Engineer: What is the target?

Analyst: It is Prp, a ribosomal-processing cysteine protease from Lactobacillus equicursoris. The site is a largely helical surface with adjoining loops and strands.

Engineer: Here is the target sequence: MIKVRMKKSKNKVVLQASGHAMQAPKGQDIVCAAFSILWQHTLYNCNDAEERQDGQVDRITIPLRTENNLALCRAFHRSVEVLAGQYPDNLEFDYEQE

The starting design is an 87-residue minibinder: HLRRYDFGGELTRREMREFIRNLAAVFMALVRGEPPEVVLAALDDMSRSSFEPRRDFARELADLLRRDPEEARRELVEFADDDFGPA

In silico complex, binder last:
Amino acid sequence: MIKVRMKKSKNKVVLQASGHAMQAPKGQDIVCAAFSILWQHTLYNCNDAEERQDGQVDRITIPLRTENNLALCRAFHRSVEVLAGQYPDNLEFDYEQE
Amino acid sequence: HLRRYDFGGELTRREMREFIRNLAAVFMALVRGEPPEVVLAALDDMSRSSFEPRRDFARELADLLRRDPEEARRELVEFADDDFGPA
């Protein structure tokens, strides 16, 4: 199971991801593939986004200084909700706003 | 087939951002169970890329989607896992 957490504060979003979807064997897992693409899209397209690995957890920190970043974070949120709704056994999503 | 396209070493950062954006749209259409014409429309932006191998990728994927949608889905997942994995 992929465990995804999105934590939004006034000035930033922190995305955290860990685990594996295990929907199908590697190379056949649409949940893993779709999530990886959403993760990379957000990382590459948000201004000043920074990724780091903290133990077994991957983390993207995204400053909310621009409308571009806010819009992309909202798009990630909507897309991950679709993924979690379609594949509840493979991806768990937790959202927290401060 | 799609796996022969390796863009990781050949794209600028801007081109990579555009490609990933296009892939995200395609994958989300597939996840939502959208009909093939919606998935094909998501490829339209990629088919107009100034970078020929990305246009070729889009054309090959579109042809495969029309001929064998389940094979297209499988090859696309393998492509993403090779170039952007693991999740």

How are changes judged?

Analyst: Each trial is compared with the working design, the best so far. Structures and outcomes alike are computed, with effects inferred by comparing predicted interfaces, so nothing here is measured.

Engineer: The first trial changes the binder by p.Ile20Leu + p.Gly85Ala. What happens?

Analyst: Ile20, in the first helix, lies against target Gln40, His41 and Tyr44, while Gly85, in the tail, grazes target Ser36. Predicted affinity increases, and both changes stay. Leu20 keeps the same partners, and Ala85 brushes target Gly19 and His20. Leucine may fit better, or alanine may steady the tail, but their contributions cannot be separated.

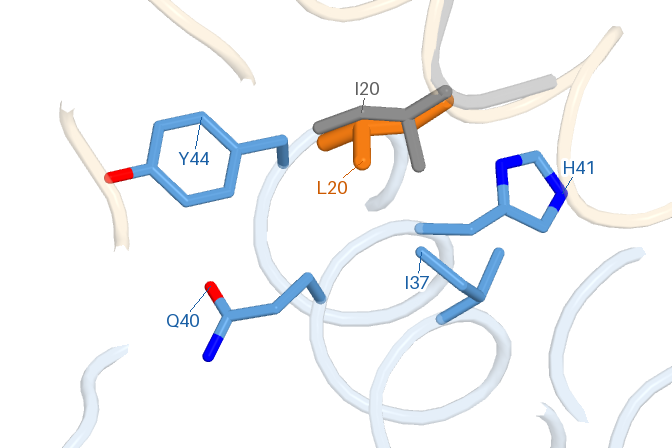
The p.Ile20Leu change beside target Ile37, Gln40, His41 and Tyr44, with the old side chain gray, the new one orange and target residues blue. Only one of the repeated predictions is pictured each time, with dashes for its possible hydrogen bonds; a bond that most other predictions lack is treated as absent in the text.

Engineer: What about p.Pro86Val + p.Ala87Val, at the end of the tail?

Analyst: Pro86 only skims target Gly19 and His20, and Ala87 skims Gln53, Gln56, Val57 and Asp58. The modelled interface improves, so the working design takes both. Val86 makes a backbone hydrogen bond to target Ser36 and contacts Ser36, Trp39, Gln40 and Asp58, while Val87 meets target Ala17 and Ser18. Replacing proline frees a backbone NH, and both valines offer nonpolar surface, which plausibly helps the tail settle.

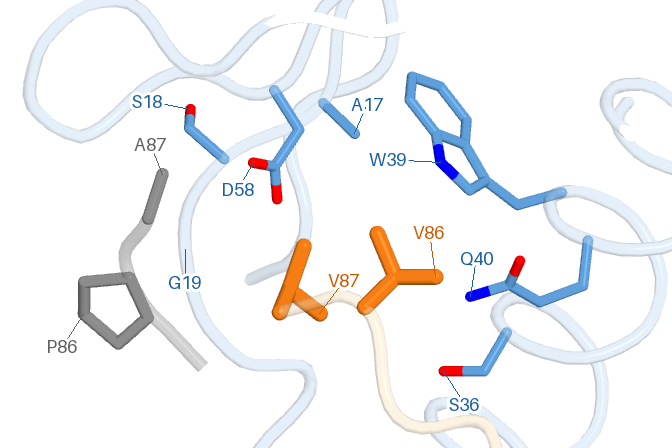
The p.Pro86Val + p.Ala87Val changes near target Ala17, Ser18, Ser36, Trp39, Gln40 and Asp58, with the old binder laid onto the new pose.

Engineer: How does p.Ala24Val + p.Arg73Lys fare?

Analyst: Ala24, in the first helix, touches target His41, and Arg73, in the fourth, touches target Ile30. Predicted affinity holds about level, and neither is kept. Val24 additionally reaches target Ile37 and Leu38, but Lys73 finds no lasting partner and binder Arg21 leaves His41. Gains and losses may cancel.

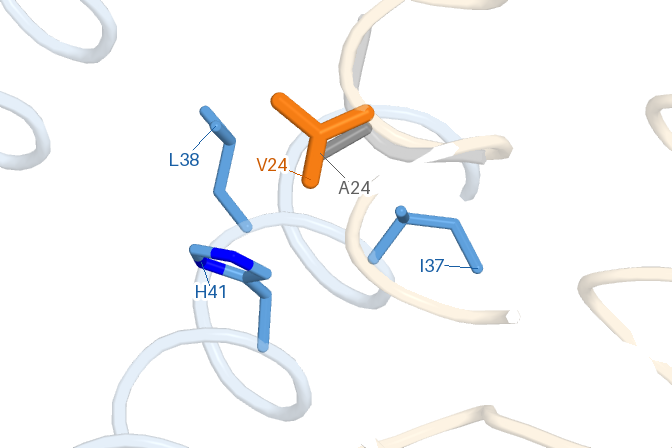
The p.Ala24Val change beside target Ile37, Leu38 and His41.

Engineer: And p.Gly8Arg + p.Asp81Gln?

Analyst: Neither Gly8, in a loop, nor Asp81, in the fourth helix, consistently touches the target. This pair increases predicted affinity and is carried forward. Arg8 has no stable partner in this model, and Gln81 lightly touches target Asp29, Cys32 and Ala33. Removing a negative charge near Asp29 could help, though that change is not isolated.

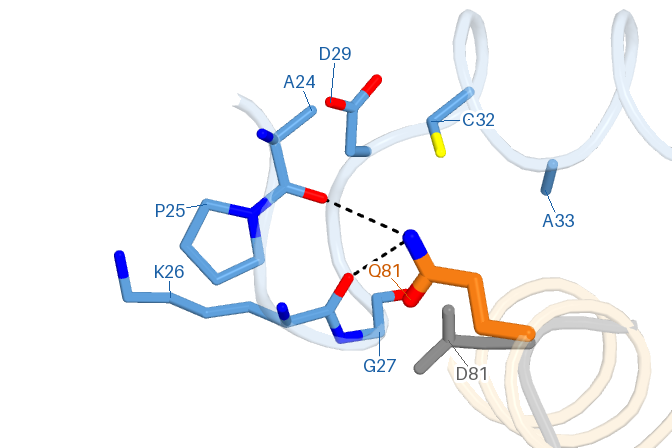
The p.Asp81Gln change near target Lys26, Gly27, Asp29, Cys32 and Ala33.

Engineer: What does p.Arg54Ile do?

Analyst: Arg54, in the third helix, has no regular contact with the target. The modelled interface improves, and Ile54 joins the working design. It has no target partner either, and binder Ala80 loses a contact with target Ala33, so the contacts do not explain the gain.

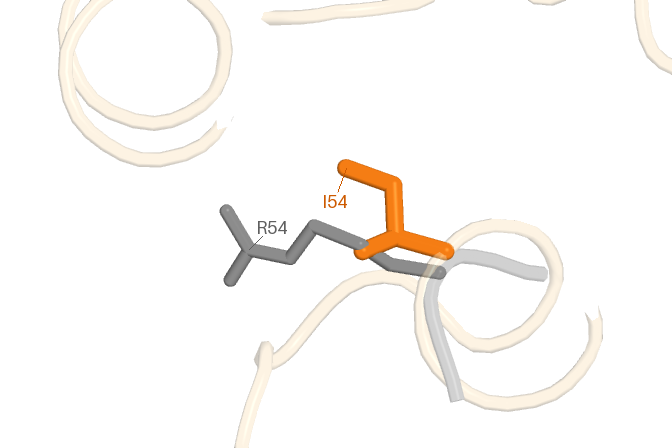
The p.Arg54Ile change, with no target residue near enough to draw.

Engineer: Next comes p.Phe27Met + p.Asp56Arg.

Analyst: Phe27, in the first helix, covers target Ala33, Ala34 and Ile37, while Asp56, in the third, has no stable partner. Predicted affinity is essentially unchanged, so the pair is left out. Met27 covers the same residues and Arg56 stays off the interface. A flexible hydrophobic chain can apparently stand in for the ring on this nonpolar patch.

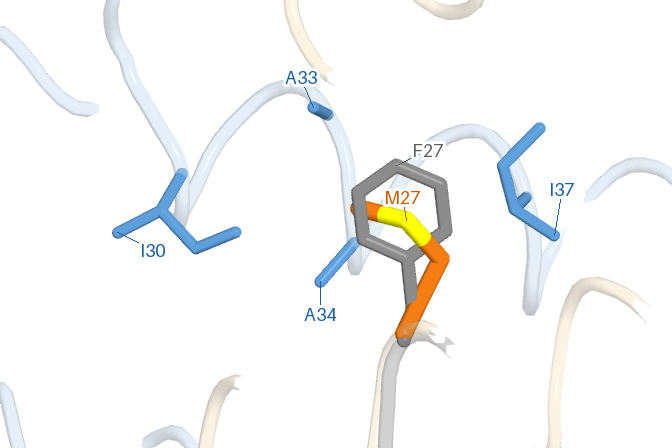
The p.Phe27Met change beside target Ile30, Ala33, Ala34 and Ile37.

Engineer: How about p.Arg17Ala + p.Ala80Ile?

Analyst: Arg17, in the first helix, lies along target Tyr44 and Asn45, hydrogen bonding to the Tyr44 backbone and, through its own backbone, to Asn45. Ala80, in the fourth helix, touches target Ile37. Predicted affinity decreases, and both are dropped. Ala17 loses the Tyr44 bond. Ile80 adds target Ala33, but binder Phe27 loses Ile37, and Leu20 and Ala24 lose His41. The extra bulk may displace the first helix, although either change could be responsible.

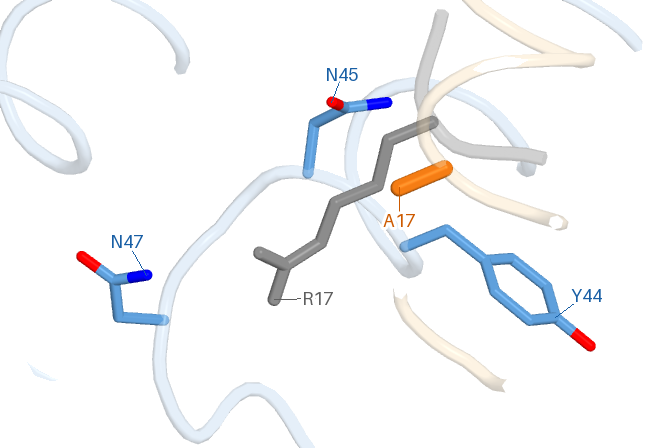
The p.Arg17Ala change beside target Tyr44, Asn45 and Asn47.

Engineer: What follows from p.Ala80Gly?

Analyst: This removes the methyl group resting on target Ile37. The modelled interface deteriorates, so alanine stays. Gly80 only grazes target Ala33, Ser36 and Ile37, and binder Arg73 and Val77 lose Ile30 and Ala33 respectively. A hydrogen bond from binder Arg8 to target Tyr44, by now present in the working design, also disappears. Glycine probably gives up both packing and helix stability.

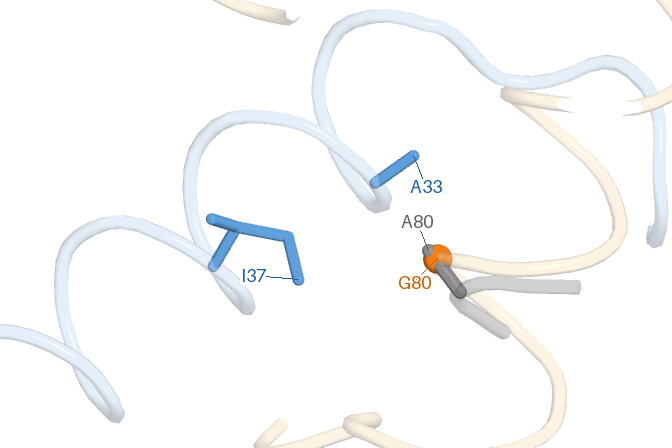
The p.Ala80Gly change beside target Ala33 and Ile37.

Engineer: And p.Val77Ile + p.Ala80Ile?

Analyst: Val77, also in the fourth helix, contacts target Gln28, Asp29, Ile30 and Ala33, and Ala80 contacts Ile37. Here predicted affinity decreases sharply, and the pair is discarded. Ile77 gains target Gly27 but loses Asp29 and Ile30, Ile80 adds Ala33, and binder Leu20 loses His41. Enlarging both residues on one helix face may prevent close seating.

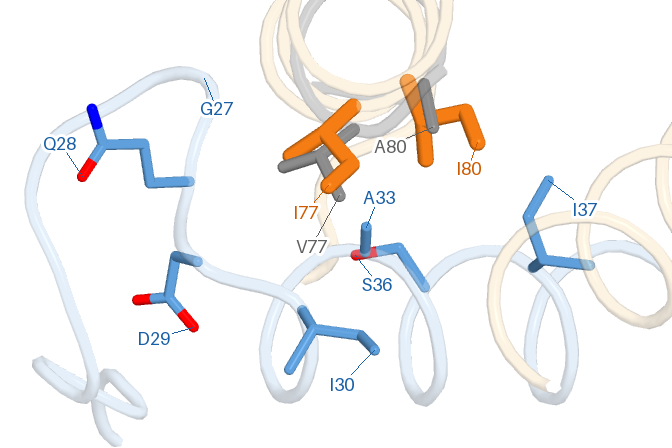
The p.Val77Ile + p.Ala80Ile changes near target Gly27, Gln28, Asp29, Ile30, Ala33 and Ile37.

Engineer: What comes of p.Leu23Lys + p.Phe27Val?

Analyst: Leu23, in the first helix, touches target Ile37, which Phe27 also covers along with Ala33 and Ala34. The modelled interface deteriorates severely, and neither is kept. The binder cannot be placed reliably, so new contacts are unknown. A charge beside Ile37 and a shorter side chain at 27 could each undermine the hydrophobic patch.

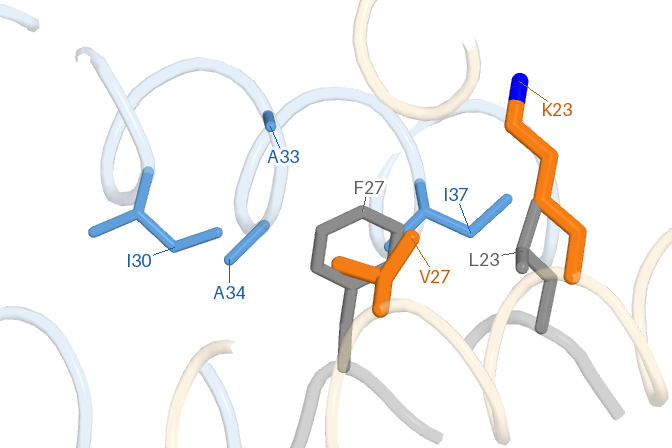
The p.Leu23Lys + p.Phe27Val changes with target Ile30, Ala33, Ala34 and Ile37.

Engineer: What does p.Ala80Ile do alone?

Analyst: Again, the alanine sits against target Ile37. There is a large decrease in predicted affinity, so it remains in place. Ile80 touches target Ala33 instead, and binder Val77 loses Asp29, despite a new salt bridge from binder Asp82 to target Lys26. Together with the glycine result, this suggests a space that fits a methyl group but not a bulky branched chain.

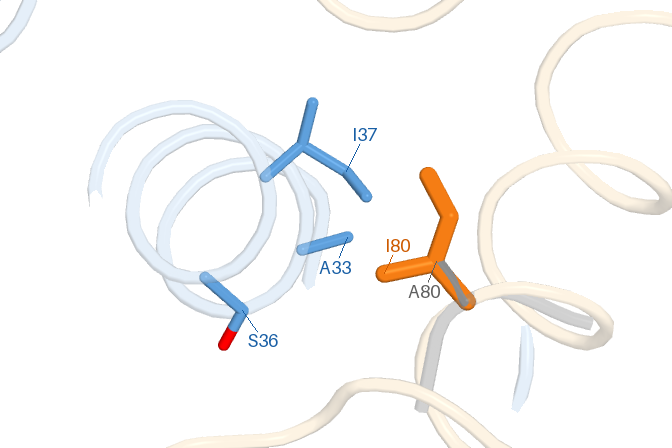
The p.Ala80Ile change beside target Ala33, Ser36 and Ile37.

Engineer: Now p.Phe27Arg + p.Gln81Glu.

Analyst: Phe27 spans target Ala33, Ala34 and Ile37, and Gln81 rests on Ala33 in the working design. The modelled interface deteriorates greatly, and both are set aside. No trustworthy binding position emerges. Arginine would put a charge on nonpolar surface, and glutamate would restore a negative charge near target Asp29, so either might contribute.

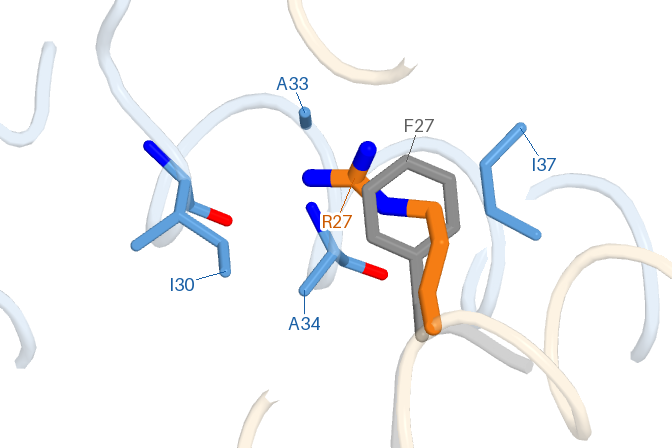
The p.Phe27Arg change near target Ile30, Ala33, Ala34 and Ile37, with the variant laid onto the earlier design's pose.

Engineer: How does p.Leu20His + p.Met28Tyr turn out?

Analyst: Leu20 contacts target Gln40, His41 and Tyr44, while Met28, further along the first helix, contacts Leu38, Ser79 and Val82. Predicted affinity decreases steeply, and the working design stands. His20 loses His41. Tyr28 hydrogen bonds to the target Ala34 backbone and touches Ile37, but abandons methionine's partners. Rigid, more polar rings may fit these spots less well than flexible nonpolar chains.

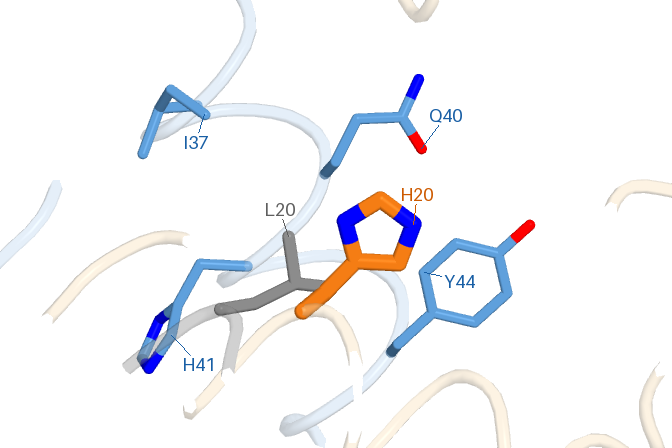
The p.Leu20His change beside target Ile37, Gln40, His41 and Tyr44.

Engineer: And p.Leu20Tyr + p.Ala85Thr?

Analyst: Leu20 has those same partners, and Ala85 now brushes target Ser36 and Gln40. The result is a major deterioration of the modelled interface, so neither goes forward. Tyr20 adds target Ile37, Thr85 drifts toward Gln53 and Asp58, and binder Phe84 loses its packing and backbone hydrogen bond with Gln40. Either the larger ring or threonine may dislodge the tail.

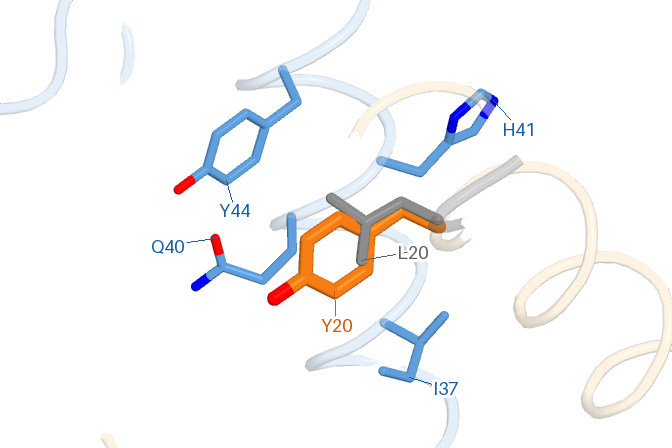
The p.Leu20Tyr change beside target Ile37, Gln40, His41 and Tyr44.

Engineer: What about p.Arg17Trp + p.Leu30Tyr?

Analyst: Arg17 contacts and hydrogen bonds with target Tyr44 and Asn45, while Leu30, also in the first helix, just reaches target Ile30. Predicted affinity decreases, and the pair is not adopted. Trp17 touches only Asn45, without the hydrogen bonds. Tyr30 settles against Ile30, but binder Val31 loses that contact. Either ring may disturb how the helix lies.

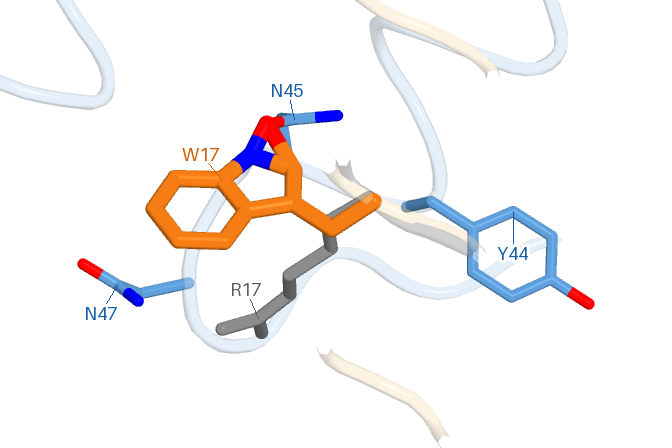
The p.Arg17Trp change beside target Tyr44, Asn45 and Asn47.

Engineer: What happens with p.Val77Ile alone?

Analyst: Val77 lies against target Gln28, Asp29, Ile30 and Ala33. The modelled interface stays much the same, and valine is retained. Ile77 keeps these partners and adds Gly27. There seems to be room by this target loop, which points to Ile80 as the main problem in their combined trial.

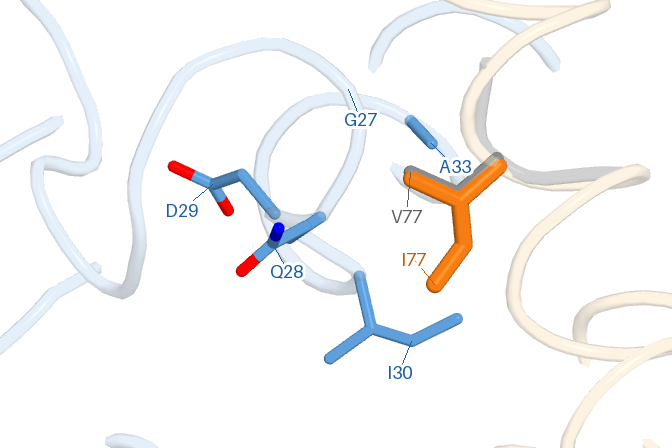
The p.Val77Ile change beside target Gly27, Gln28, Asp29, Ile30 and Ala33.

Engineer: And p.Arg17Ala alone?

Analyst: Arg17 brings its contacts and hydrogen bonds with target Tyr44 and Asn45. Predicted affinity hardly moves, so arginine stays. Ala17 still touches Tyr44 and keeps the backbone bond to Asn45, though both its own and Arg8's hydrogen bonds to Tyr44 are gone. Those bonds appear dispensable, again implicating Ile80 in the earlier pairing.

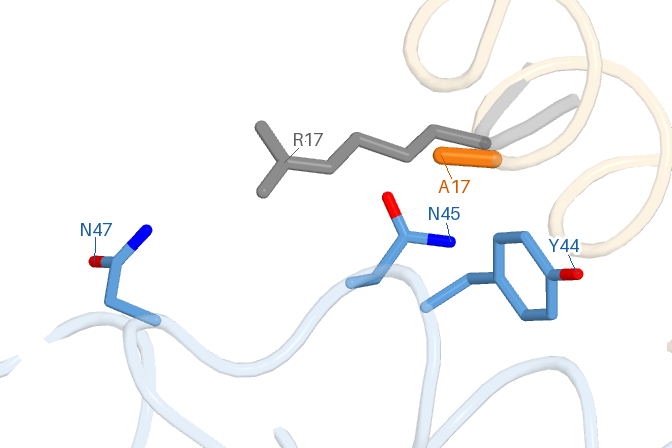
The p.Arg17Ala change beside target Tyr44, Asn45 and Asn47.

Engineer: Which design is best overall?

Analyst: It carries p.Gly8Arg + p.Ile20Leu + p.Arg54Ile + p.Asp81Gln + p.Gly85Ala + p.Pro86Val + p.Ala87Val. Its interface is confidently modelled, and predicted affinity increases greatly over the start. Its sequence is: HLRRYDFRGELTRREMREFLRNLAAVFMALVRGEPPEVVLAALDDMSRSSFEPIRDFARELADLLRRDPEEARRELVEFAQDDFAVV

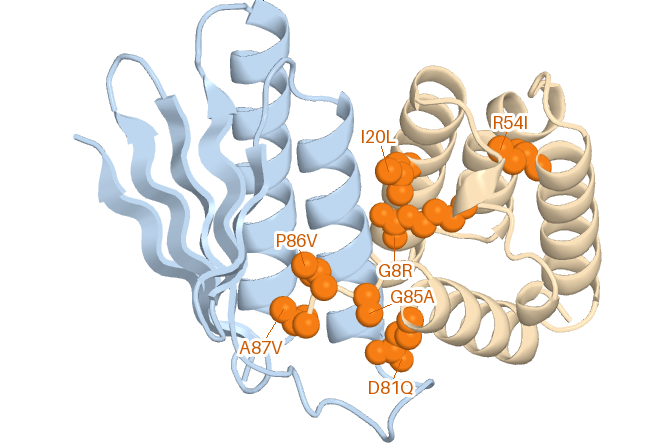
The final complex, with the target pale blue, the binder pale orange and side chains that differ from the start as orange spheres.

Engineer: So what does this target want from a binder?

Analyst: The predictions favor a closely fitted nonpolar face. Binder Leu23 and Phe27 cover the patch around target Ile37, with methionine apparently tolerated at 27. Leu20 meets target Gln40, His41 and Tyr44, and Met28 reaches Leu38, Ser79 and Val82. In the binder's fourth helix, position 80 favors alanine, 77 accepts valine or isoleucine, and the better designs have neutral glutamine at 81. In the tail, Phe84 and Val86 offer backbone hydrogen bonds to target Gln40 and Ser36, and Val87 ends up against Ile2 and Phe35.

The predictions disfavor glycine or isoleucine at binder position 80. They also argue against charges at 23 or 27, valine at 27, and aromatic rings at 17, 20, 28 or 30, though those changes appear only in pairs.